# Side-chain swaps in a minibinder against a UspA domain-containing protein

The target is a UspA domain-containing protein from Mesangiospermae.

Target sequence: MGEKPVMVVGLDDSEYSFYALEWTLEHLFRSSPPPFKLLIVHAKPTATSAIGLAGPGGADVLPYVEADLRKISSRIAEKAKKICSAKSVNDVVVEIAEGDARSVLCDAVEKHHASMLVVGSHGYGVLKRAVLGSVSDYCAHHTHCSVMIVKRPKIKA

Starting binder: MAKPYVAIDDDDIKLIEPENGKFVFIADPDDNKIYVFKREGDGVYIRTYDIDNLSKPLEVEYIPLLN

This is the structural model for those sequences.
Amino acid sequence: MGEKPVMVVGLDDSEYSFYALEWTLEHLFRSSPPPFKLLIVHAKPTATSAIGLAGPGGADVLPYVEADLRKISSRIAEKAKKICSAKSVNDVVVEIAEGDARSVLCDAVEKHHASMLVVGSHGYGVLKRAVLGSVSDYCAHHTHCSVMIVKRPKIKA
Amino acid sequence: MAKPYVAIDDDDIKLIEPENGKFVFIADPDDNKIYVFKREGDGVYIRTYDIDNLSKPLEVEYIPLLN
């Protein structure tokens, strides 16, 4: 039984998360066979959380917001598959789950018994505390696996 | 650049170390380095590795975390 450890990569519609995915493929999936089974997890926000509070007329727009969120999530999944395929990593699963990214990622780690969770860094530059975003900080403290935070390069001249 | 690149907890300085194998890693592509944080006792070890050579650390540093 050839069991590889599972690596979860958290992905949203940000250049930070996509950079983290590309970095992971380039540096951690260089061998053949790859050392991990790759699971990409996207947390789709709920329509109510995307709008905030439902006020007068809020219920009328929820189906349209939900449809947009589903479409965005599908595009994220397809882009992720293309990126993986471009790096010759075809044994990949993309999972979309609805909810708060912090909970979704931690739940995915537990469900799949992941050995590592990879997330992108959010925020930063020269600010004194811009190393971690709320998702990466939460996951580092609340998952039962090791966490890798991939910083996006600051300068691309 | 501030010294400790720790997983942020209540106090910006705590790592959760489950039984065997839980670490926090920060990959810094500008430096081509990985910083590996592990809580031991009342502090955090930070081991710095070259991304292309993970066989041994380039640097090991210990940061006391007393709050």

Every structure and outcome here is a computed prediction, untested by experiment.

## Mutant 1

What happens when the binder swaps Ile8 to Leu in strand 1 and Pro29 to Trp in a loop?

The pair is predicted to weaken binding. Ile8 only grazes target Leu132, whereas Pro29 nestles against target Tyr19, Lys151 and Pro153. The mutant cannot be placed reliably. Tryptophan may be too bulky for proline's niche, though either swap could be responsible.

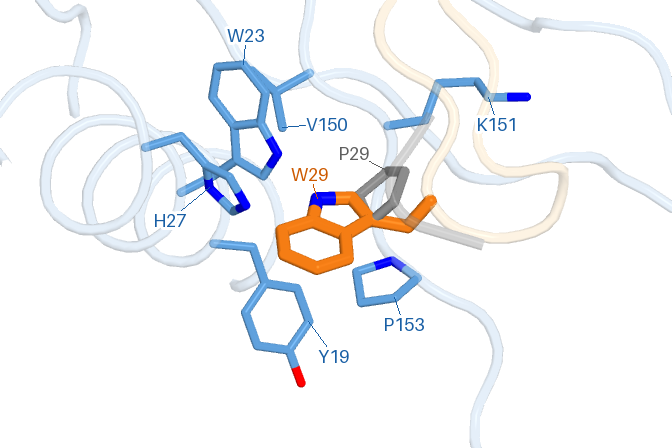
Pro29 to Trp near target Tyr19, Lys151 and Pro153, with the old side chain gray, the new one orange and target residues blue. Here and below, any dashes link polar atoms that lie close in one sampled model; the text counts only contacts that most of the models share.

## Mutant 2

How does the binder fare with Ile26 to Glu in strand 3 and Asp52 to Ser in a loop?

It scores below the starting design, with no dependable binding position. Ile26 rests against target Lys151, while Asp52 has no steady partner. Glutamate could in principle pair with that lysine, but losing a nonpolar, strand-favoring residue may cost more.

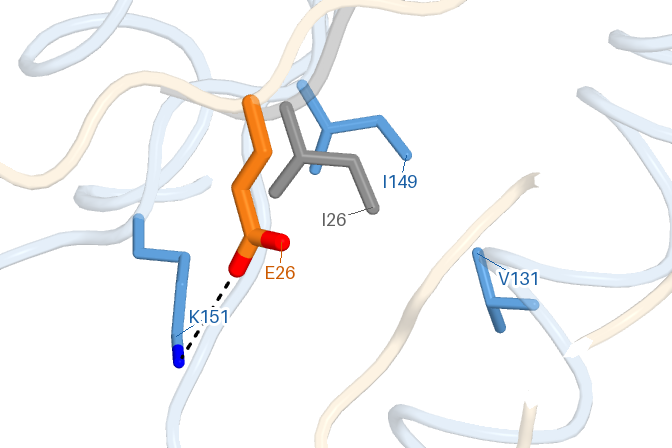
Ile26 to Glu near target Val131, Ile149 and Lys151.

## Mutant 3

What follows from Lys22 to Gln in a binder loop and Val24 to Trp in strand 3?

A weaker binder is expected. Lys22 hydrogen-bonds to the backbone of target Ala140 and Thr143 and touches His144 and Cys145; Val24 only brushes the target. Lost bonds or crowding by tryptophan could be the cause, but the mutant's placement is too uncertain to tell.

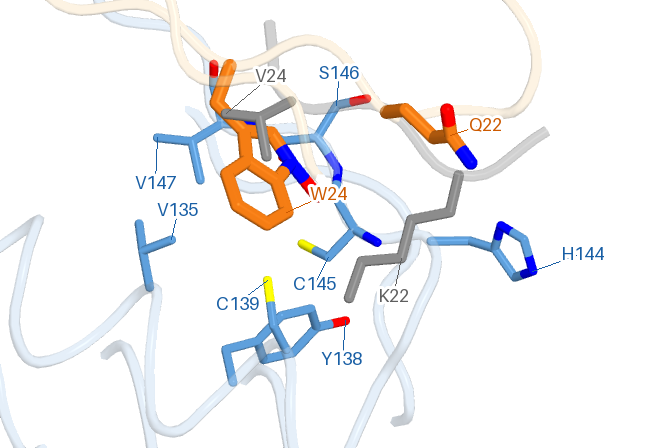
Lys22 to Gln and Val24 to Trp near target His144, Cys145 and Val147.

## Mutant 4

What does Ile34 to Leu, in binder strand 4, do alone?

It is predicted to strengthen binding, and the mutant becomes the running best. Isoleucine scarcely reaches target Trp23 and Met148, while leucine settles against Met148 as the binder shifts. Branching farther from the backbone probably helps it meet the nonpolar methionine.

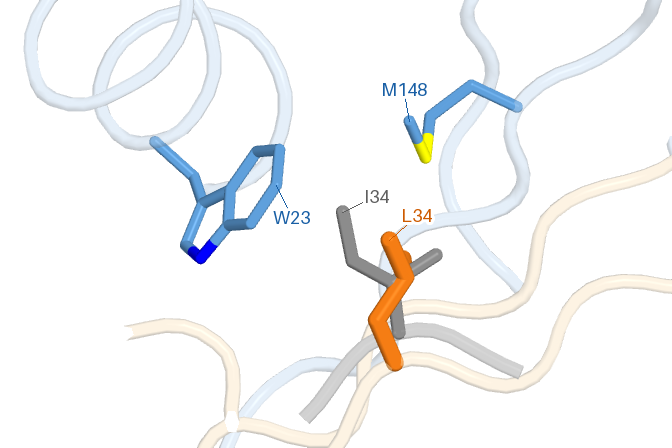
Ile34 to Leu beside target Trp23 and Met148.

## Mutant 5

How do Asp12 to Ile in strand 2 and Ala27 to Ile in strand 3 affect the binder?

They are predicted to be beneficial, and both carry forward. Ile27 keeps alanine's backbone bonds to target Ile149 and Lys151 and its contacts with Trp23 and Val150, and adds Met148, which binder Leu34 releases. Ile12 only skims target Val131, but binder Asp11 and Ile13 now lie against it, and Asp11 forms a salt bridge with target Lys151. Fuller hydrophobic packing plausibly helps, though neither swap is tested alone.

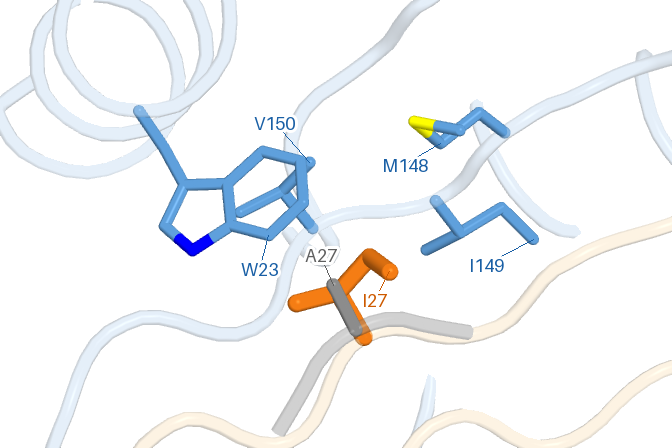
Ala27 to Ile among target Trp23, Met148 and Val150.

## Mutant 6

What comes of Ile13 to Val in binder strand 2 and Glu19 to Lys in a loop?

The pair is predicted to be neutral, so the running best stands. The shorter Val13 loses target Val131. Lys19 gives up glutamate's hydrogen bond to target His144 but touches His142 and His144. In the shifted complex, binder Glu17 gains a backbone hydrogen bond to target His141, so gains may offset losses.

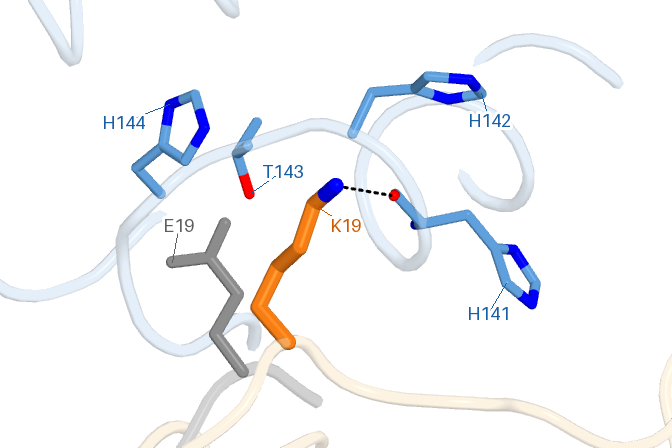
Glu19 to Lys near target His141, His142 and His144.

## Mutant 7

How does the binder respond to Ile26 to Phe in strand 3 and Asp30 to Met in the following loop?

It scores far below the running best, and no reliable complex emerges. Ile26 contacts target Lys151, while Asp30 touches target Pro153 and hydrogen-bonds to the Lys154 backbone. Methionine is a poor substitute for that bonding side chain, and phenylalanine may crowd the strand.

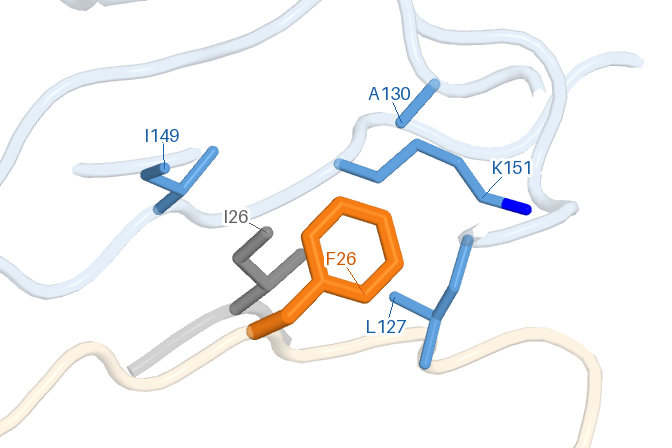
Ile26 to Phe near target Leu127, Ala130, Ile149 and Lys151.

## Mutant 8

What is the effect of Glu19 to Asp in a binder loop with Phe25 to Leu in strand 3?

Binding is predicted to weaken sharply. The shorter Asp19 loses target His144. Leu25 keeps the backbone bonds to target Val147 and Ile149 and still touches Met148, but loses Met116. The binder also moves, giving up target Val131 and the Asp11 salt bridge. Reduced reach may matter at either position.

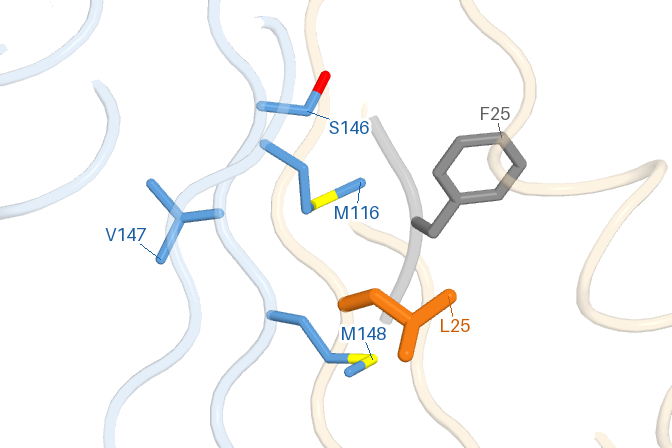
Phe25 to Leu near target Met116 and Met148.

## Mutant 9

What about Asp9 to Glu and Pro29 to Phe, both in binder loops?

They are predicted to be strongly deleterious, leaving the binding position unresolved. Asp9 is only marginally in touch with target Lys151, so suspicion falls on replacing the well-seated proline with an aromatic ring, as in mutant 1.

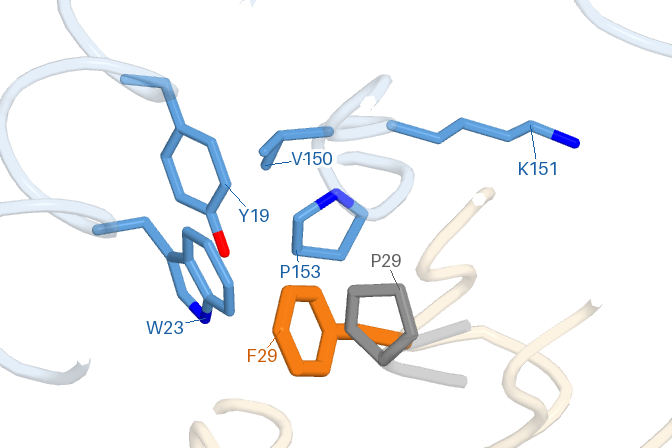
Pro29 to Phe near target Tyr19, Lys151 and Pro153.

## Mutant 10

What does Ile27 to His do in binder strand 3?

This mutant is expected to be a much weaker binder. Histidine keeps the backbone pairing and even hydrogen-bonds to target Trp23, but loses Met148 and Val150. The binder shifts and lets go of target Val131. One new hydrogen bond apparently cannot repay the packing lost on this hydrophobic patch.

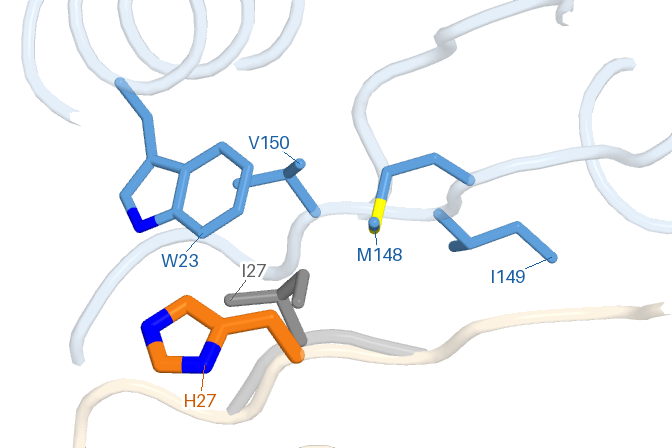
Ile27 to His among target Trp23, Met148 and Val150.

## Mutant 11

How do Ile12 to Val and Ile27 to Leu, in binder strands 2 and 3, compare with the running best?

The mutant scores above it and takes its place. Val12 has no lasting contact, and Leu27 holds target Trp23 and Val150 but not Met148. Binder Asp9 takes over Asp11's salt bridge to target Lys151, Asp11 hydrogen-bonds to the target Val131 backbone, and binder Lys14's backbone bonds to target His141. These polar gains may outweigh the lost packing, including that of binder Ile13 and Ile26.

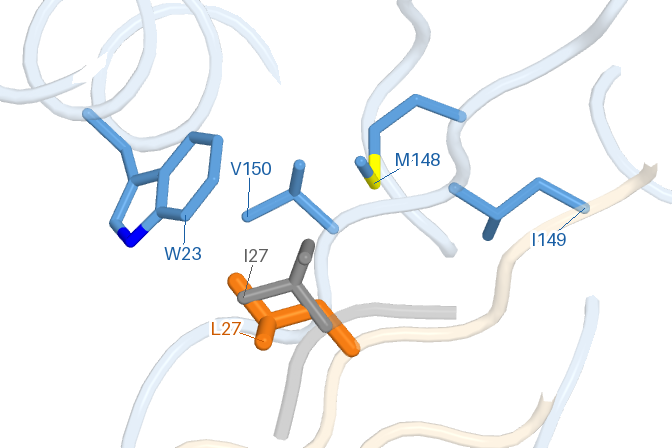
Ile27 to Leu among target Trp23, Met148 and Val150.

## Mutant 12

What results from Ala7 to Ile in binder strand 1 and Leu66 to Asn in a loop?

Predicted binding is about the same, and neither swap is kept. Neither position has a steady target contact before or after, which fits the outcome.

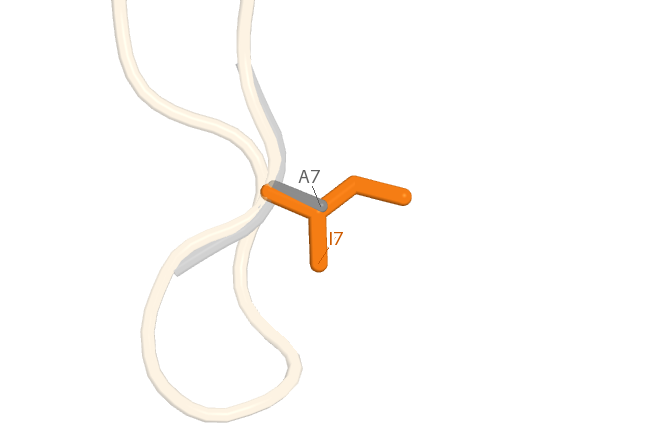
Ala7 to Ile, with no target residue close enough to draw.

## Mutant 13

Where do Ile16 to Thr and Pro29 to Tyr, both in loops, leave the binder?

It scores far below the running best. Residue 16 moves from target Ala140 and His141 to Met116. Tyr29 hydrogen-bonds to target Trp23 and retains Pro153, but loses Tyr19 and Lys151. The repositioned binder also forfeits its Asp9 and Asp11 contacts. Again an aromatic at 29 seems to fit poorly, although a second swap always accompanies it.

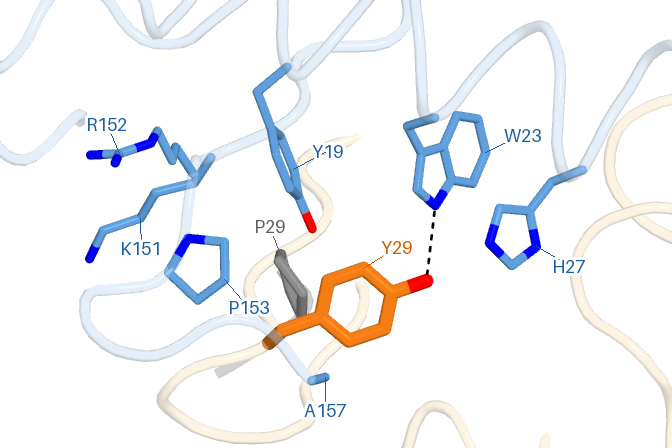
Pro29 to Tyr near target Tyr19, Trp23 and Pro153.

## Mutant 14

What do the binder loop swaps Leu15 to Asn and Lys22 to Ser bring?

They are predicted to weaken binding greatly. In the running best, Leu15's backbone bonds to target His141 and Lys22 leans on target Cys145; the mutant has no trustworthy placement. As in mutant 3, losing lysine's long side chain may contribute.

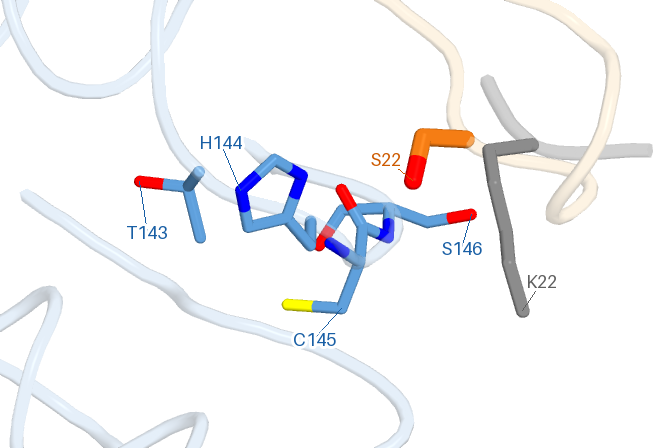
Lys22 to Ser, laid onto the earlier design's pose, near target His144 and Cys145.

## Mutant 15

What happens with Asp10 to Gly in a binder loop and Leu27 to Ile in strand 3?

A stronger binder is expected, and this becomes the running best. Ile27 regains target Met148, although binder Lys14 loses its hydrogen bond and Val24 its contact with target Val147. Residue 10 has no steady target contact either way, but glycine may ease the loop's turn. Since mutant 11 gains with the opposite swap at 27, also paired, isoleucine and leucine cannot be ranked.

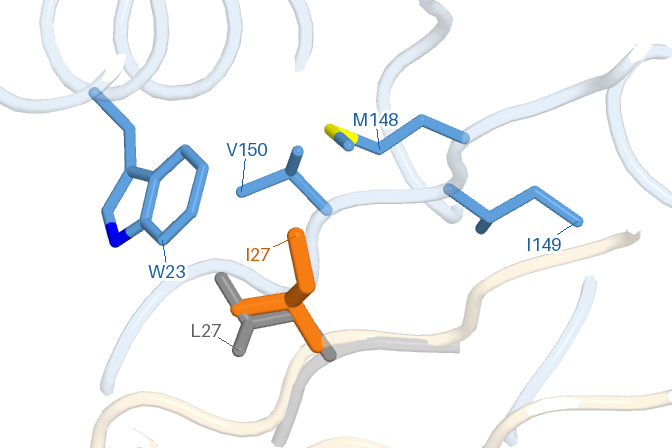
Leu27 to Ile among target Trp23, Met148 and Val150.

## Mutant 16

How does Val6 to Leu in binder strand 1 play out?

It is predicted to be highly deleterious. Neither side chain steadily touches the target, yet the binder shifts, and its Asp9 and Asp11 lose target Lys151 and Val131. Direct contacts cannot explain this; leucine may disturb the binder's own packing.

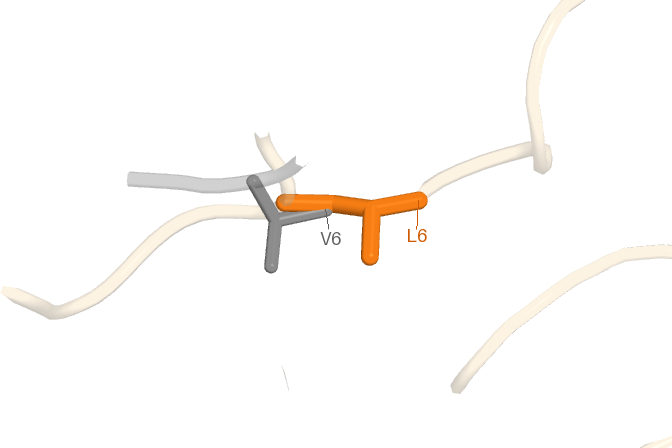
Val6 to Leu, with no target residue near enough to show.

## Mutant 17

What follows from Tyr5 to Phe in binder strand 1 and Asn20 to Asp in a loop?

The mutant scores far below the running best. Neither position engages the target before or after, but the binder moves and loses the same Asp9 and Asp11 contacts. The cause is unclear and presumably indirect.

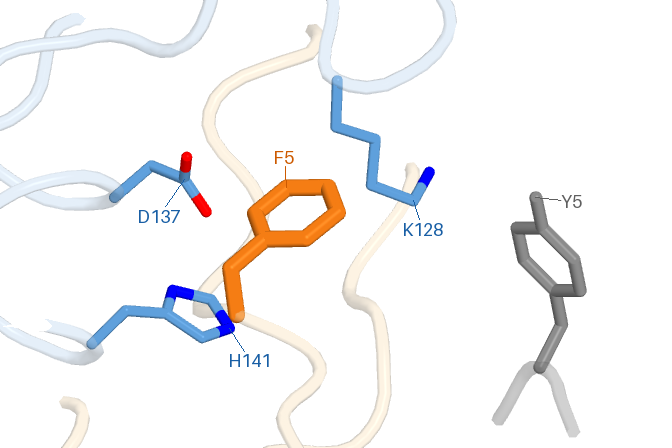
Tyr5 to Phe, with the old binder laid onto the new pose, near target Lys128, Asp137 and His141.

## What this target wants from a binder

The overall best is mutant 15, which scores far above the start and has a confidently predicted interface. It carries Asp10 to Gly, Asp12 to Val, Ala27 to Ile and Ile34 to Leu.

Final binder: MAKPYVAIDGDVIKLIEPENGKFVFIIDPDDNKLYVFKREGDGVYIRTYDIDNLSKPLEVEYIPLLN

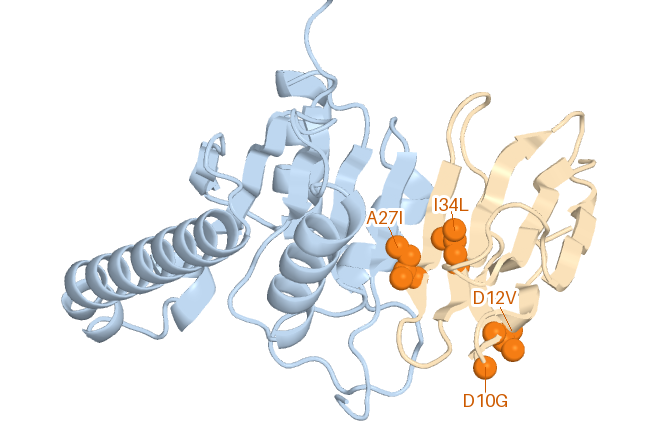
The final complex, with the target pale blue, the binder pale orange and side chains that differ from the start as orange spheres.

The predictions favor a binder strand whose residues 23, 25 and 27 pair backbone to backbone with target Val147, Ile149 and Lys151. Nonpolar side chains support this pairing: phenylalanine at 25 against target Met148, and isoleucine or leucine at 27 against target Trp23 and Val150. Leucine is favored over isoleucine at binder position 34.

Around that core, the favored binder keeps compact Pro29 by target Tyr19 and Pro153, acidic Asp9 and Asp28 by target Lys151, and Asp11 and Asp30 bonded to the target backbone. Its Ile16, Glu19 and Lys22 reach target Ala140, His144 and Cys145, respectively.

The predictions most clearly disfavor histidine at binder position 27 and leucine at 6, the latter a warning that residues off the interface can matter. Paired swaps argue more tentatively against aromatics at 29, shorter side chains at 22 and 25, and glutamate or phenylalanine at 26.